The target is a histidine kinase from Verrucomicrobiota, possibly just one domain of it.

Target sequence: MEKKEAIDQIMSHCRDIASKVTSLHQLSPKLNDPAAHGEIIKALFELTKNVEVVKKQVMKSQKRDESPEM

Starting antibody Fv, with heavy (HC) and light (LC) chains each numbered sequentially: VH: QVQLVESGGGLIQPGGSLRLSCAVSGFSFSDTAMTWVRQAPGKGLEWVSVIGPNSIINYADSVVGRFTISRDNSKNTLYLQMNSLRAEDTAVYYCASADERIKTPFYFAYWGQGTLVTVSS VL: DIQMTQSPSTLSASVGDRVTITCRASQSIGILLAWYQQKPGKAPKLLIYDASKLQSGVPSRFSGSGSGTEFTLTISSLQPDDFATYYCQQSYSGLSATFGQGTKVDIK

A model of the two together, with the target as the first chain:
Amino acid sequence: MEKKEAIDQIMSHCRDIASKVTSLHQLSPKLNDPAAHGEIIKALFELTKNVEVVKKQVMKSQKRDESPEM
Amino acid sequence: QVQLVESGGGLIQPGGSLRLSCAVSGFSFSDTAMTWVRQAPGKGLEWVSVIGPNSIINYADSVVGRFTISRDNSKNTLYLQMNSLRAEDTAVYYCASADERIKTPFYFAYWGQGTLVTVSS
Amino acid sequence: DIQMTQSPSTLSASVGDRVTITCRASQSIGILLAWYQQKPGKAPKLLIYDASKLQSGVPSRFSGSGSGTEFTLTISSLQPDDFATYYCQQSYSGLSATFGQGTKVDIK
């Protein structure tokens, strides 16, 4: 697998996680348990922050490949 | 410390387009949910859209399909692309964000000064 | 969607008065409720979150109470700086928010 293809697949999986998190936000209120729902919202927010870290590291790795040659 | 500064407001005819920007400093932008809230002249506050980390996005029913929220984490800038503008979109548009210490993302502790969008024939 | 209804829409009060503003949600939102203060020409300021928690830097004369569908903002002794419009806001929806229509507190 080429590095470029691996980057594309990682980004695709990050988008899939965003879709699932959105679904979890839609389902959580249906628990009819405001205390549990509040904790789930906090946890989902932390999850999305961690996925953003994954994306940052992938972009840093890609940028290193684009460094000018001296 | 924390600053949110909106720009891009102005006068536009119905059916037109504008892009709003919100420049952010004083906190870790990429880790934060960013929100647009608007206020029509003499009226109350209306939530418009949110973009979270990992580009989790949602819109109010009144703007879905016409407005696009986005962010550029490398520039610490939030955007709102507004298309097919209507008279009822006339408002001051605020960008807002939560305080990371509160841990619930939909309590808006930080606000910009607002930018006025006027949609008039 | 969750509707937020404030009462009264406007009230007149004097410095030193105890002021009470009510917010009703169309369904139970637990304690996921905030209060904001807004003065003319300025952005809103967060006062209360999680129904009763005071935001940093907000004077202790402001307090919030309630859960479920009924919530109250109280100003124990109104000060000149407190003449403003107040909004409640639900955060139960997770990826959206709804504000009340506002309560204007005017000088008597």
């Amino acid at each position: 697998m080429e590095k470029k293809e691996a980057i594309d697949q990682i980004m695709s999986h990050c988008r899939d996680i965003a879709s699932k998190v959105t679904s979890l936000h839609q389902l959580s209120p249906k628990l009819n348990d405001p205390a549990a729902h509040g904790e789930i919202i906090k946890a989902l927010f932390e999850l999305t922050k961690n996925v953003e870290v994954v994306k940052k590291q992938v972009m840093k790795s890609q940028k290193r490949d684009e460094s000018p040659e001296m | 410390q924390v600053q949110l500064v909106e720009s891009g407001g102005g006068l536009i005819q119905p059916g037109g387009s504008l892009r709003l920007s919100c420049a952010v400093s004083g906190f870790s932008f990429s880790d934060t949910a960013m929100t647009w809230v608007r206020q029509a002249p003499g009226k109350g506050l209306e939530w418009v859209s949110v973009i979270g980390p990992n580009s989790i996005i949602n819109y109010a029913d009144s703007v879905v399909g016409r407005f696009t929220i986005s962010r550029d984490n490398s520039k610490n800038t939030l955007y709102l692309q507004m298309n097919s503008l209507r008279a009822e979109d006339t408002a001051v548009y605020y960008c807002a964000s939560a305080d990371e210490r509160i841990k619930t993302p939909f309590y808006f502790a930080y606000w910009g000064q607002g930018t006025l969008v006027t949609v008039s024939s | 969607d969750i509707q937020m209804t404030q009462s009264p829409s406007t009230l007149s009060a004097s410095v030193g008065d105890r002021v009470t503003i009510t917010c009703r949600a169309s369904q139970s939102i637990g304690i996921l409720l905030a209060w904001y203060q807004q003065k003319p020409g300025k952005a809103p300021k967060l006062l209360i979150y999680d129904a009763s928690k005071l935001q940093s830097g907000v004077p202790s004369r402001f307090s919030g109470s309630g859960s479920g569908t009924e919530f109250t903002l109280t100003i124990s002794s109104l000060q000149p700086d407190d003449f403003a419009t107040y909004y409640c806001q639900q955060s139960y929806s997770g990826l959206s928010a709804t504000f009340g229509q506002g309560t204007k507190v005017d000088i008597k």

However plausible they seem, all structures and binding effects here are computed predictions, not measurements.

Step 1. Do the substitutions LC Ser93→Gln and LC Leu95→Lys damage predicted binding?

Result: They do, severely. In the parent sequence, LC Leu95 rests against target Thr22 and His25, while LC Ser93 only grazes His25. The variant has no reliable pose, so the cause is uncertain, but a charged lysine may replace leucine's nonpolar contact poorly.

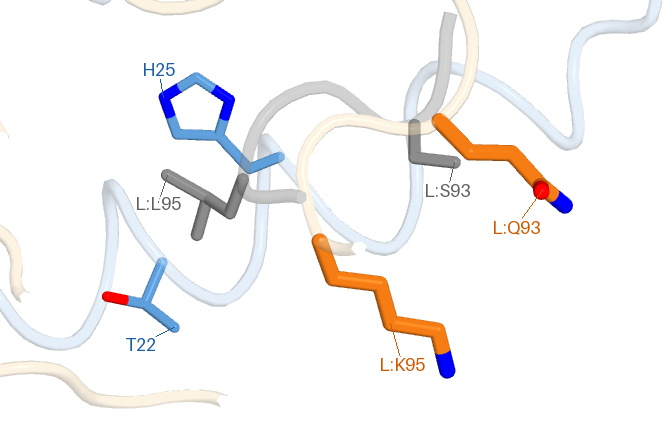
LC Leu95→Lys and Ser93→Gln beside target Thr22 and His25, with old side chains gray, new ones orange and target residues blue. Here and below, any dashes link polar atoms that lie close in one sampled model; only those that persist from model to model count as bonds in the text.

Step 2. How does HC Ser30→Gln with HC Asn54→Arg compare with the parent sequence in predicted affinity?

Result: It falls far short and cannot be placed with confidence. HC Ser30 normally hydrogen-bonds to target Lys56. HC Asn54, in CDR-H2, sits against target Thr48 and Val51 and hydrogen-bonds to Cys14, Glu52 and Lys55. Arginine may be too long and charged for this partly nonpolar site.

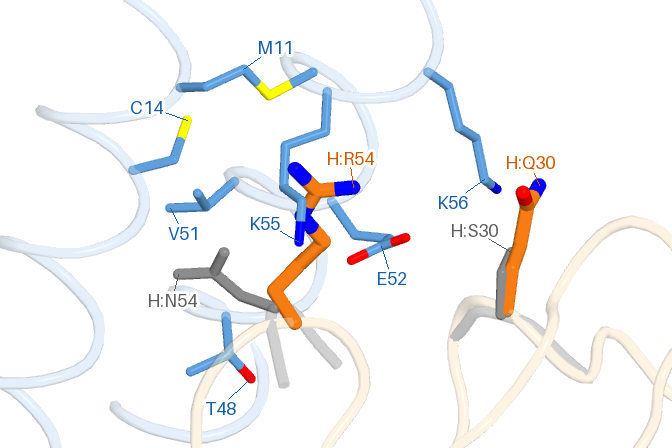
HC Asn54→Arg and Ser30→Gln, overlaid on the parent's pose, near target Thr48, Val51, Lys55 and Lys56.

Step 3. Can HC Thr32→Trp with LC Gly30→His out-bind the parent sequence?

Result: No, predicted binding is much weaker, with no dependable pose. The original residues just brush target Phe45 and Pro34, respectively. Both replacements add bulk where there may be little room.

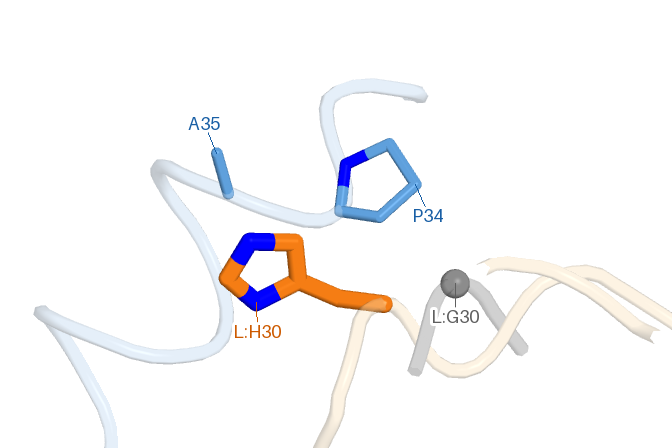
LC Gly30→His beside target Pro34 and Ala35.

Step 4. Do HC Pro53→Phe and HC Thr104→Arg harm modelled binding?

Result: Yes, badly. HC Pro53 nestles against target Phe45, Thr48 and Lys49, and HC Thr104 skims Lys42. A large ring could crowd the first site and arginine could repel the lysine, but no trustworthy pose emerges to check either idea.

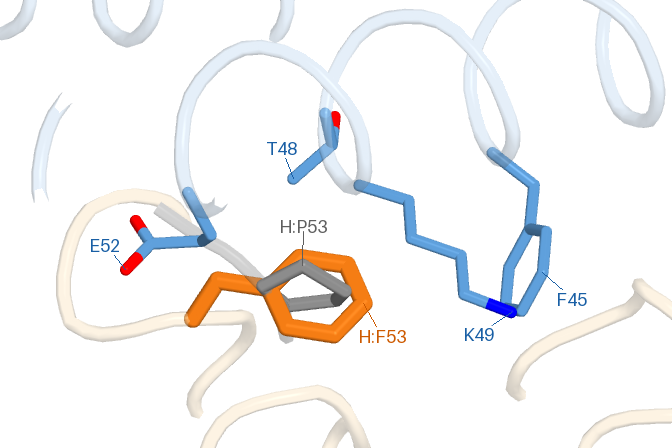
HC Pro53→Phe beside target Phe45, Thr48, Lys49 and Glu52.

Step 5. How does HC Ser30→Ala with HC Pro53→Ser measure up to the parent sequence?

Result: Its predicted affinity is far lower, and its placement is unresolved. Alanine lacks the hydroxyl that bonds to target Lys56, and serine offers less nonpolar surface than proline to target Phe45 and Thr48. Either loss could matter.

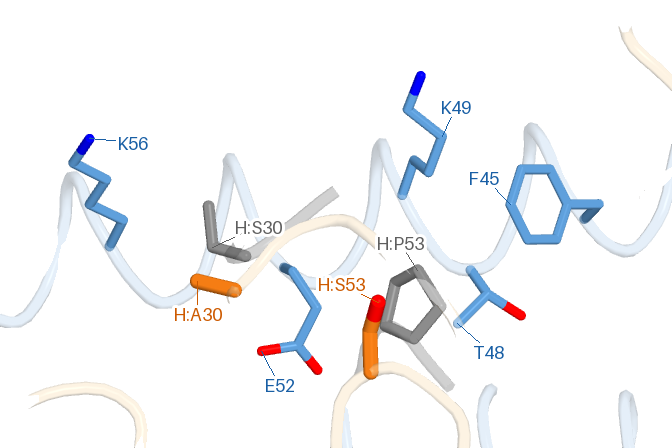
HC Pro53→Ser and Ser30→Ala near target Phe45, Thr48, Lys49 and Lys56.

Step 6. Can HC Pro53→Tyr with HC Pro105→Tyr bind more tightly than the parent sequence?

Result: No, it is predicted to bind less well. HC Tyr53 reaches target Glu52 but leaves Phe45, while HC Tyr105 keeps Phe45 and loses Ile41. HC Asn54 also lets go of target Cys14, Thr48 and Val51. The rings seem to disturb the fit more than new salt bridges to target Lys42 and Glu46 can repay.

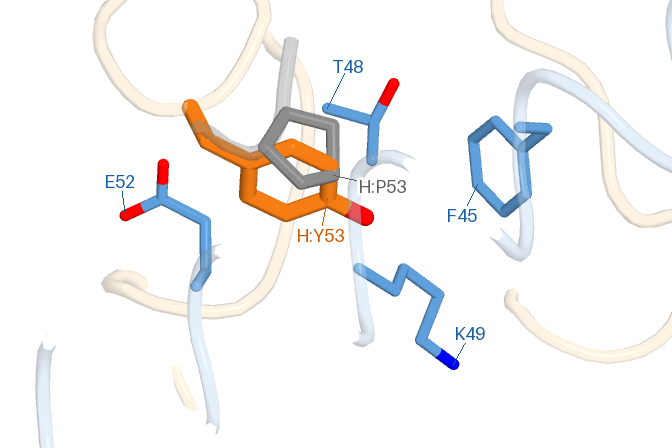
HC Pro53→Tyr beside target Phe45, Thr48, Lys49 and Glu52.

Step 7. Do HC Ser55→Glu and HC Ile56→Asn weaken predicted binding?

Result: They do, greatly, leaving no convincing pose. HC Ser55 hardly meets target Lys55, but HC Ile56 covers target Ala18, Val21 and Thr48. Polar asparagine is probably a poor partner for that largely hydrophobic patch.

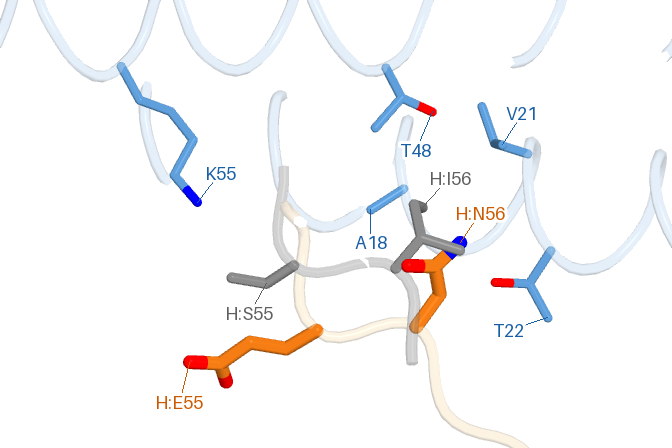
HC Ile56→Asn and Ser55→Glu near target Ala18, Val21, Thr48 and Lys55.

Step 8. Where does HC Pro53→Phe with HC Asn54→Asp stand against the parent sequence?

Result: Far below it in computed affinity, again without a settled pose. Besides any crowding by phenylalanine, aspartate removes asparagine's side-chain hydrogen-bond donor and would put a negative charge near target Glu52.

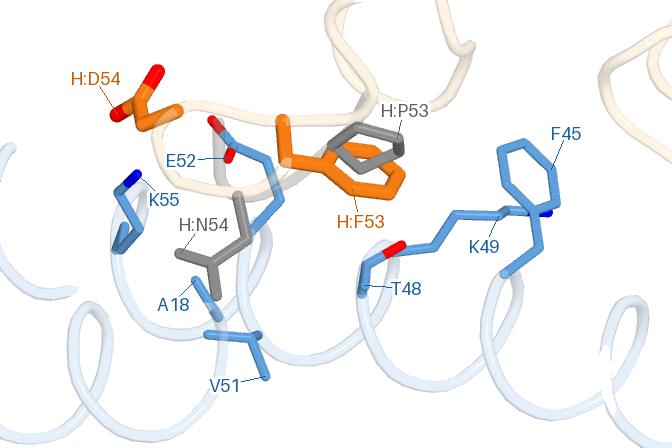
HC Asn54→Asp and Pro53→Phe, overlaid on the parent's pose, near target Phe45, Thr48, Val51 and Glu52.

Step 9. Can HC Asn54→Leu with HC Phe106→Leu out-bind the parent sequence?

Result: Yes, it is predicted to, and it becomes the new parent sequence. HC Leu54 gives up the hydrogen bonds to target Cys14 and Lys55, but lies against Ala18, Thr48, Val51 and Glu52 and keeps its backbone bond to Glu52. Hydrophobic packing seems to suit this site, even though HC Asn73 and LC Tyr92 each lose a hydrogen bond. HC position 106 has no lasting target contact either way, though an indirect effect is possible.

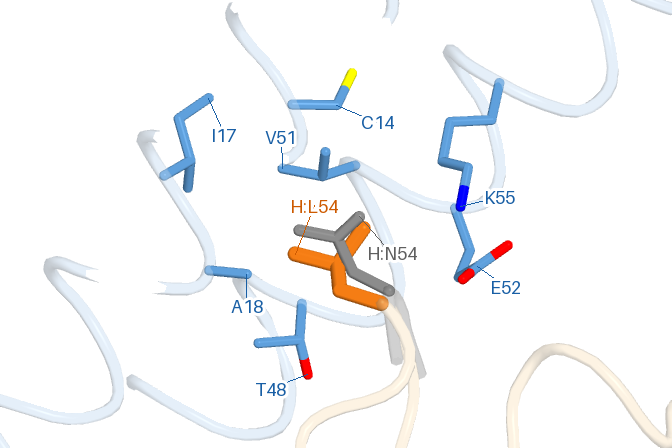
HC Asn54→Leu among target Ala18, Thr48, Val51 and Glu52.

Step 10. Do HC Asp31→Tyr and HC Thr104→Val damage predicted binding?

Result: They don't; it improves, and both are carried forward. HC Tyr31 trades a salt bridge with target Lys56 for packing along Lys49, Glu52 and Val53. HC Val104, shaped like threonine but nonpolar, keeps target Lys42 and adds Ile41. Nearby, HC Lys103 gains contact with target Phe45 and a salt bridge to Glu46. Broader packing plausibly explains the gain, but neither substitution is tested alone.

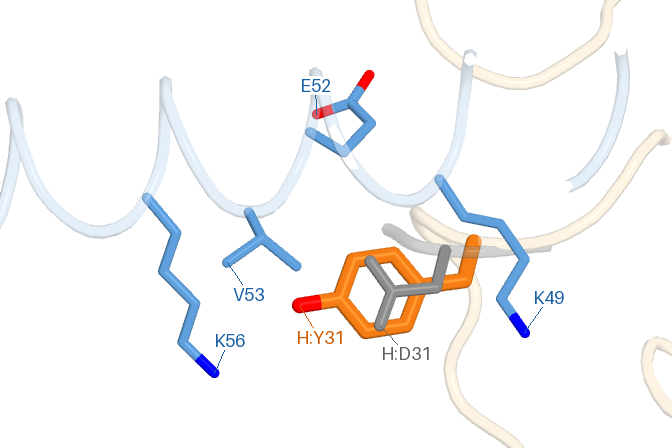
HC Asp31→Tyr beside target Lys49, Glu52, Val53 and Lys56.

Step 11. How does LC Leu32→Phe with LC Tyr92→Asp compare with the parent sequence?

Result: Its modelled affinity is far poorer, and no pose is credible. In the parent, LC Tyr92 lies against target Pro29, Pro34 and His37, hydrogen-bonding to His37 and once more to Pro29. Aspartate probably cannot cover that surface, and phenylalanine may be too large where LC Leu32 meets target Gly38.

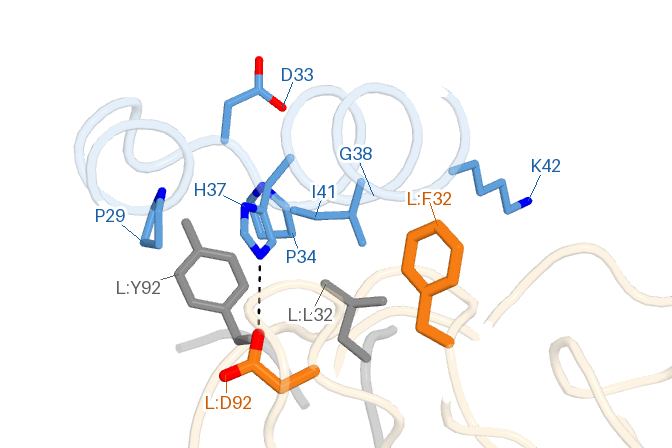
LC Tyr92→Asp and Leu32→Phe near target Pro29, Pro34, His37 and Gly38.

Step 12. Can HC Leu54→Asp with HC Lys103→Gly outdo the parent sequence?

Result: No, predicted binding falls sharply and the antibody docks differently. HC Asp54 leaves leucine's site for target Lys20 and Ser23. Glycine cannot keep HC Lys103's packing on target Lys42 and Phe45 or its salt bridge to Glu46. Removing both anchors likely unseats the original pose.

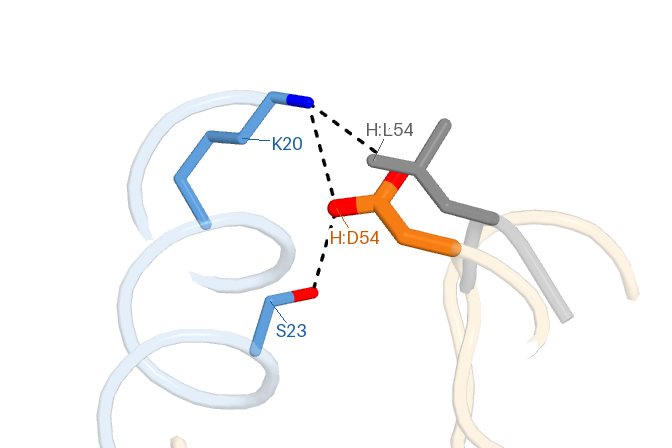
HC Leu54→Asp beside target Lys20 and Ser23, with the parent overlaid on the variant's pose.

Step 13. Do HC Val104→Arg and LC Tyr92→Pro impair computed binding?

Result: They do, heavily. HC Arg104 hydrogen-bonds to the backbone of target Gly38 but loses Ile41, and LC Asp50's salt bridge to target Lys42 disappears. LC Pro92 retains only the backbone bond to target His37. The new polar contact apparently cannot offset these losses.

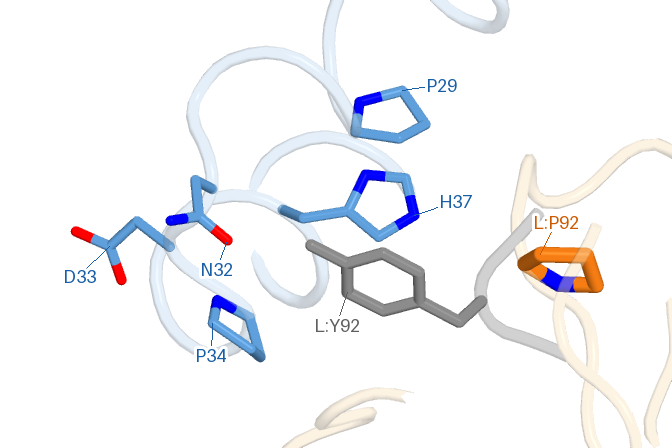
LC Tyr92→Pro beside target Pro29, Pro34 and His37.

Step 14. How does HC Pro53→Ser with LC Tyr92→His fare against the parent sequence?

Result: It trails far behind in predicted affinity. HC Ser53 hydrogen-bonds to target Thr48 but abandons Phe45, and HC Leu54 loses its hold on target Glu52. LC His92 still touches target Pro29 but no longer hydrogen-bonds to it or packs against Pro34 and His37. Both smaller, more polar residues seem to cover too little surface.

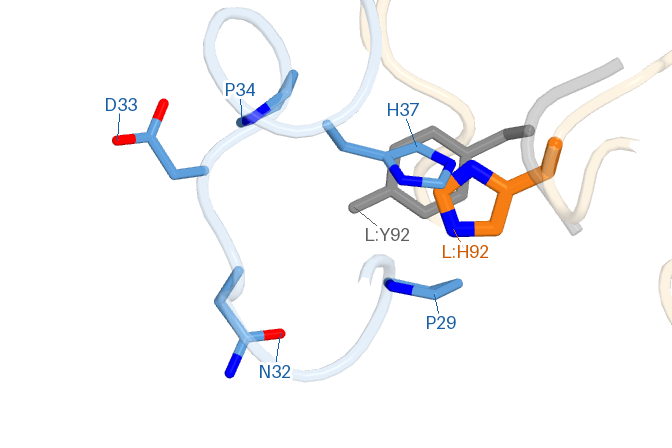
LC Tyr92→His beside target Pro29, Pro34 and His37.

Step 15. Can HC Leu54→Val with LC Leu95→Lys out-bind the parent sequence?

Result: No, it is predicted to fall far short. HC Val54 keeps all of leucine's partners, whereas LC Lys95 leaves target His25 and only brushes Gln26. HC Lys103 also loses its salt bridge to target Glu46 and some packing. As in step 1, the new lysine is suspect, though valine is not cleared.

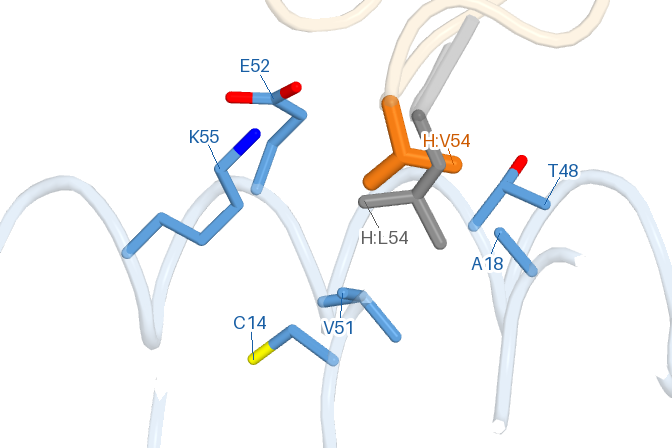
HC Leu54→Val among target Ala18, Thr48, Val51 and Glu52.

Step 16. Do HC Pro53→Leu and HC Ala98→Asn hurt predicted binding?

Result: They don't; it strengthens, and both are kept. HC Leu53 preserves proline's contacts with target Phe45 and Thr48 and extends to Lys49 and Glu52. Leucine may supply the nonpolar reach that serine lacks without an aromatic ring's rigid bulk. HC Asn98 only grazes target Phe45, where alanine had no steady contact, and its share is unknown.

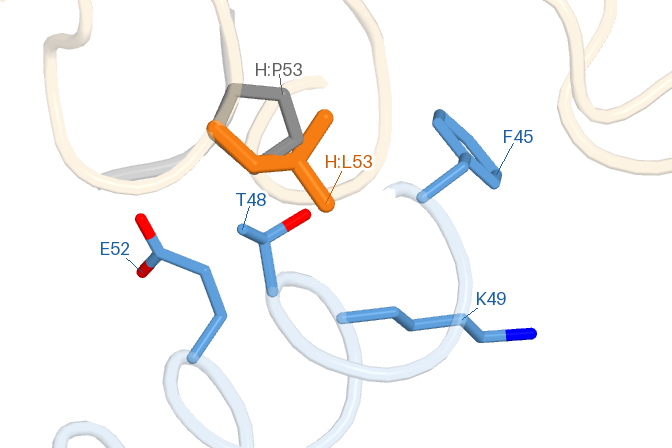
HC Pro53→Leu beside target Phe45, Thr48, Lys49 and Glu52.

The best design carries HC Asp31→Tyr, Pro53→Leu, Asn54→Leu, Ala98→Asn, Thr104→Val and Phe106→Leu. It is predicted to bind far better than the starting antibody, with a confidently modelled interface.

Final sequence: VH: QVQLVESGGGLIQPGGSLRLSCAVSGFSFSYTAMTWVRQAPGKGLEWVSVIGLLSIINYADSVVGRFTISRDNSKNTLYLQMNSLRAEDTAVYYCASNDERIKVPLYFAYWGQGTLVTVSS VL: DIQMTQSPSTLSASVGDRVTITCRASQSIGILLAWYQQKPGKAPKLLIYDASKLQSGVPSRFSGSGSGTEFTLTISSLQPDDFATYYCQQSYSGLSATFGQGTKVDIK

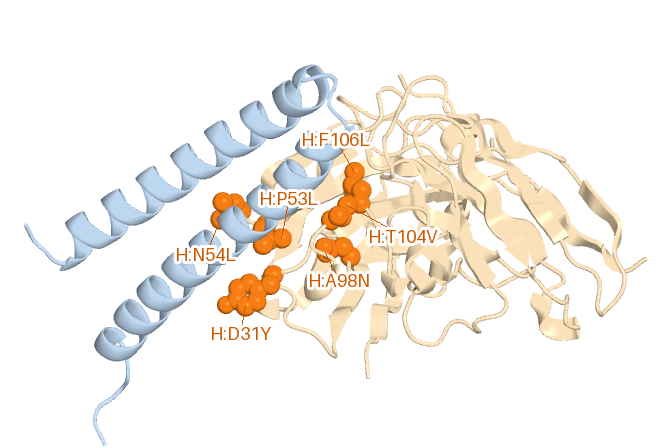
The whole final complex, with the target pale blue, the binder pale orange and the changed side chains as orange spheres.

The predictions favor nonpolar coverage of this helical target. CDR-H2 does best with leucines at HC 53 and 54 and isoleucine at HC 56, spanning target Ala18, Val21, Phe45, Thr48 and Val51. HC Val104 and Pro105 cover target Ile41 and Phe45, and LC Leu95 meets target His25. Tyrosine suits the broad contacts at HC 31, over target Lys49 to Val53, and at LC 92, over target Pro29, Pro34 and His37. Salt bridges complete the interface: HC Glu100 to target Lys49, HC Lys103 to target Glu46, and LC Asp50 to target Lys42.

Because every substitution is tested in a pair, individual blame remains an inference. Still, the predictions argue against aromatic rings or serine at HC 53, asparagine at HC 56, charges at HC 54, HC 104 or LC 95, and smaller replacements for LC Tyr92.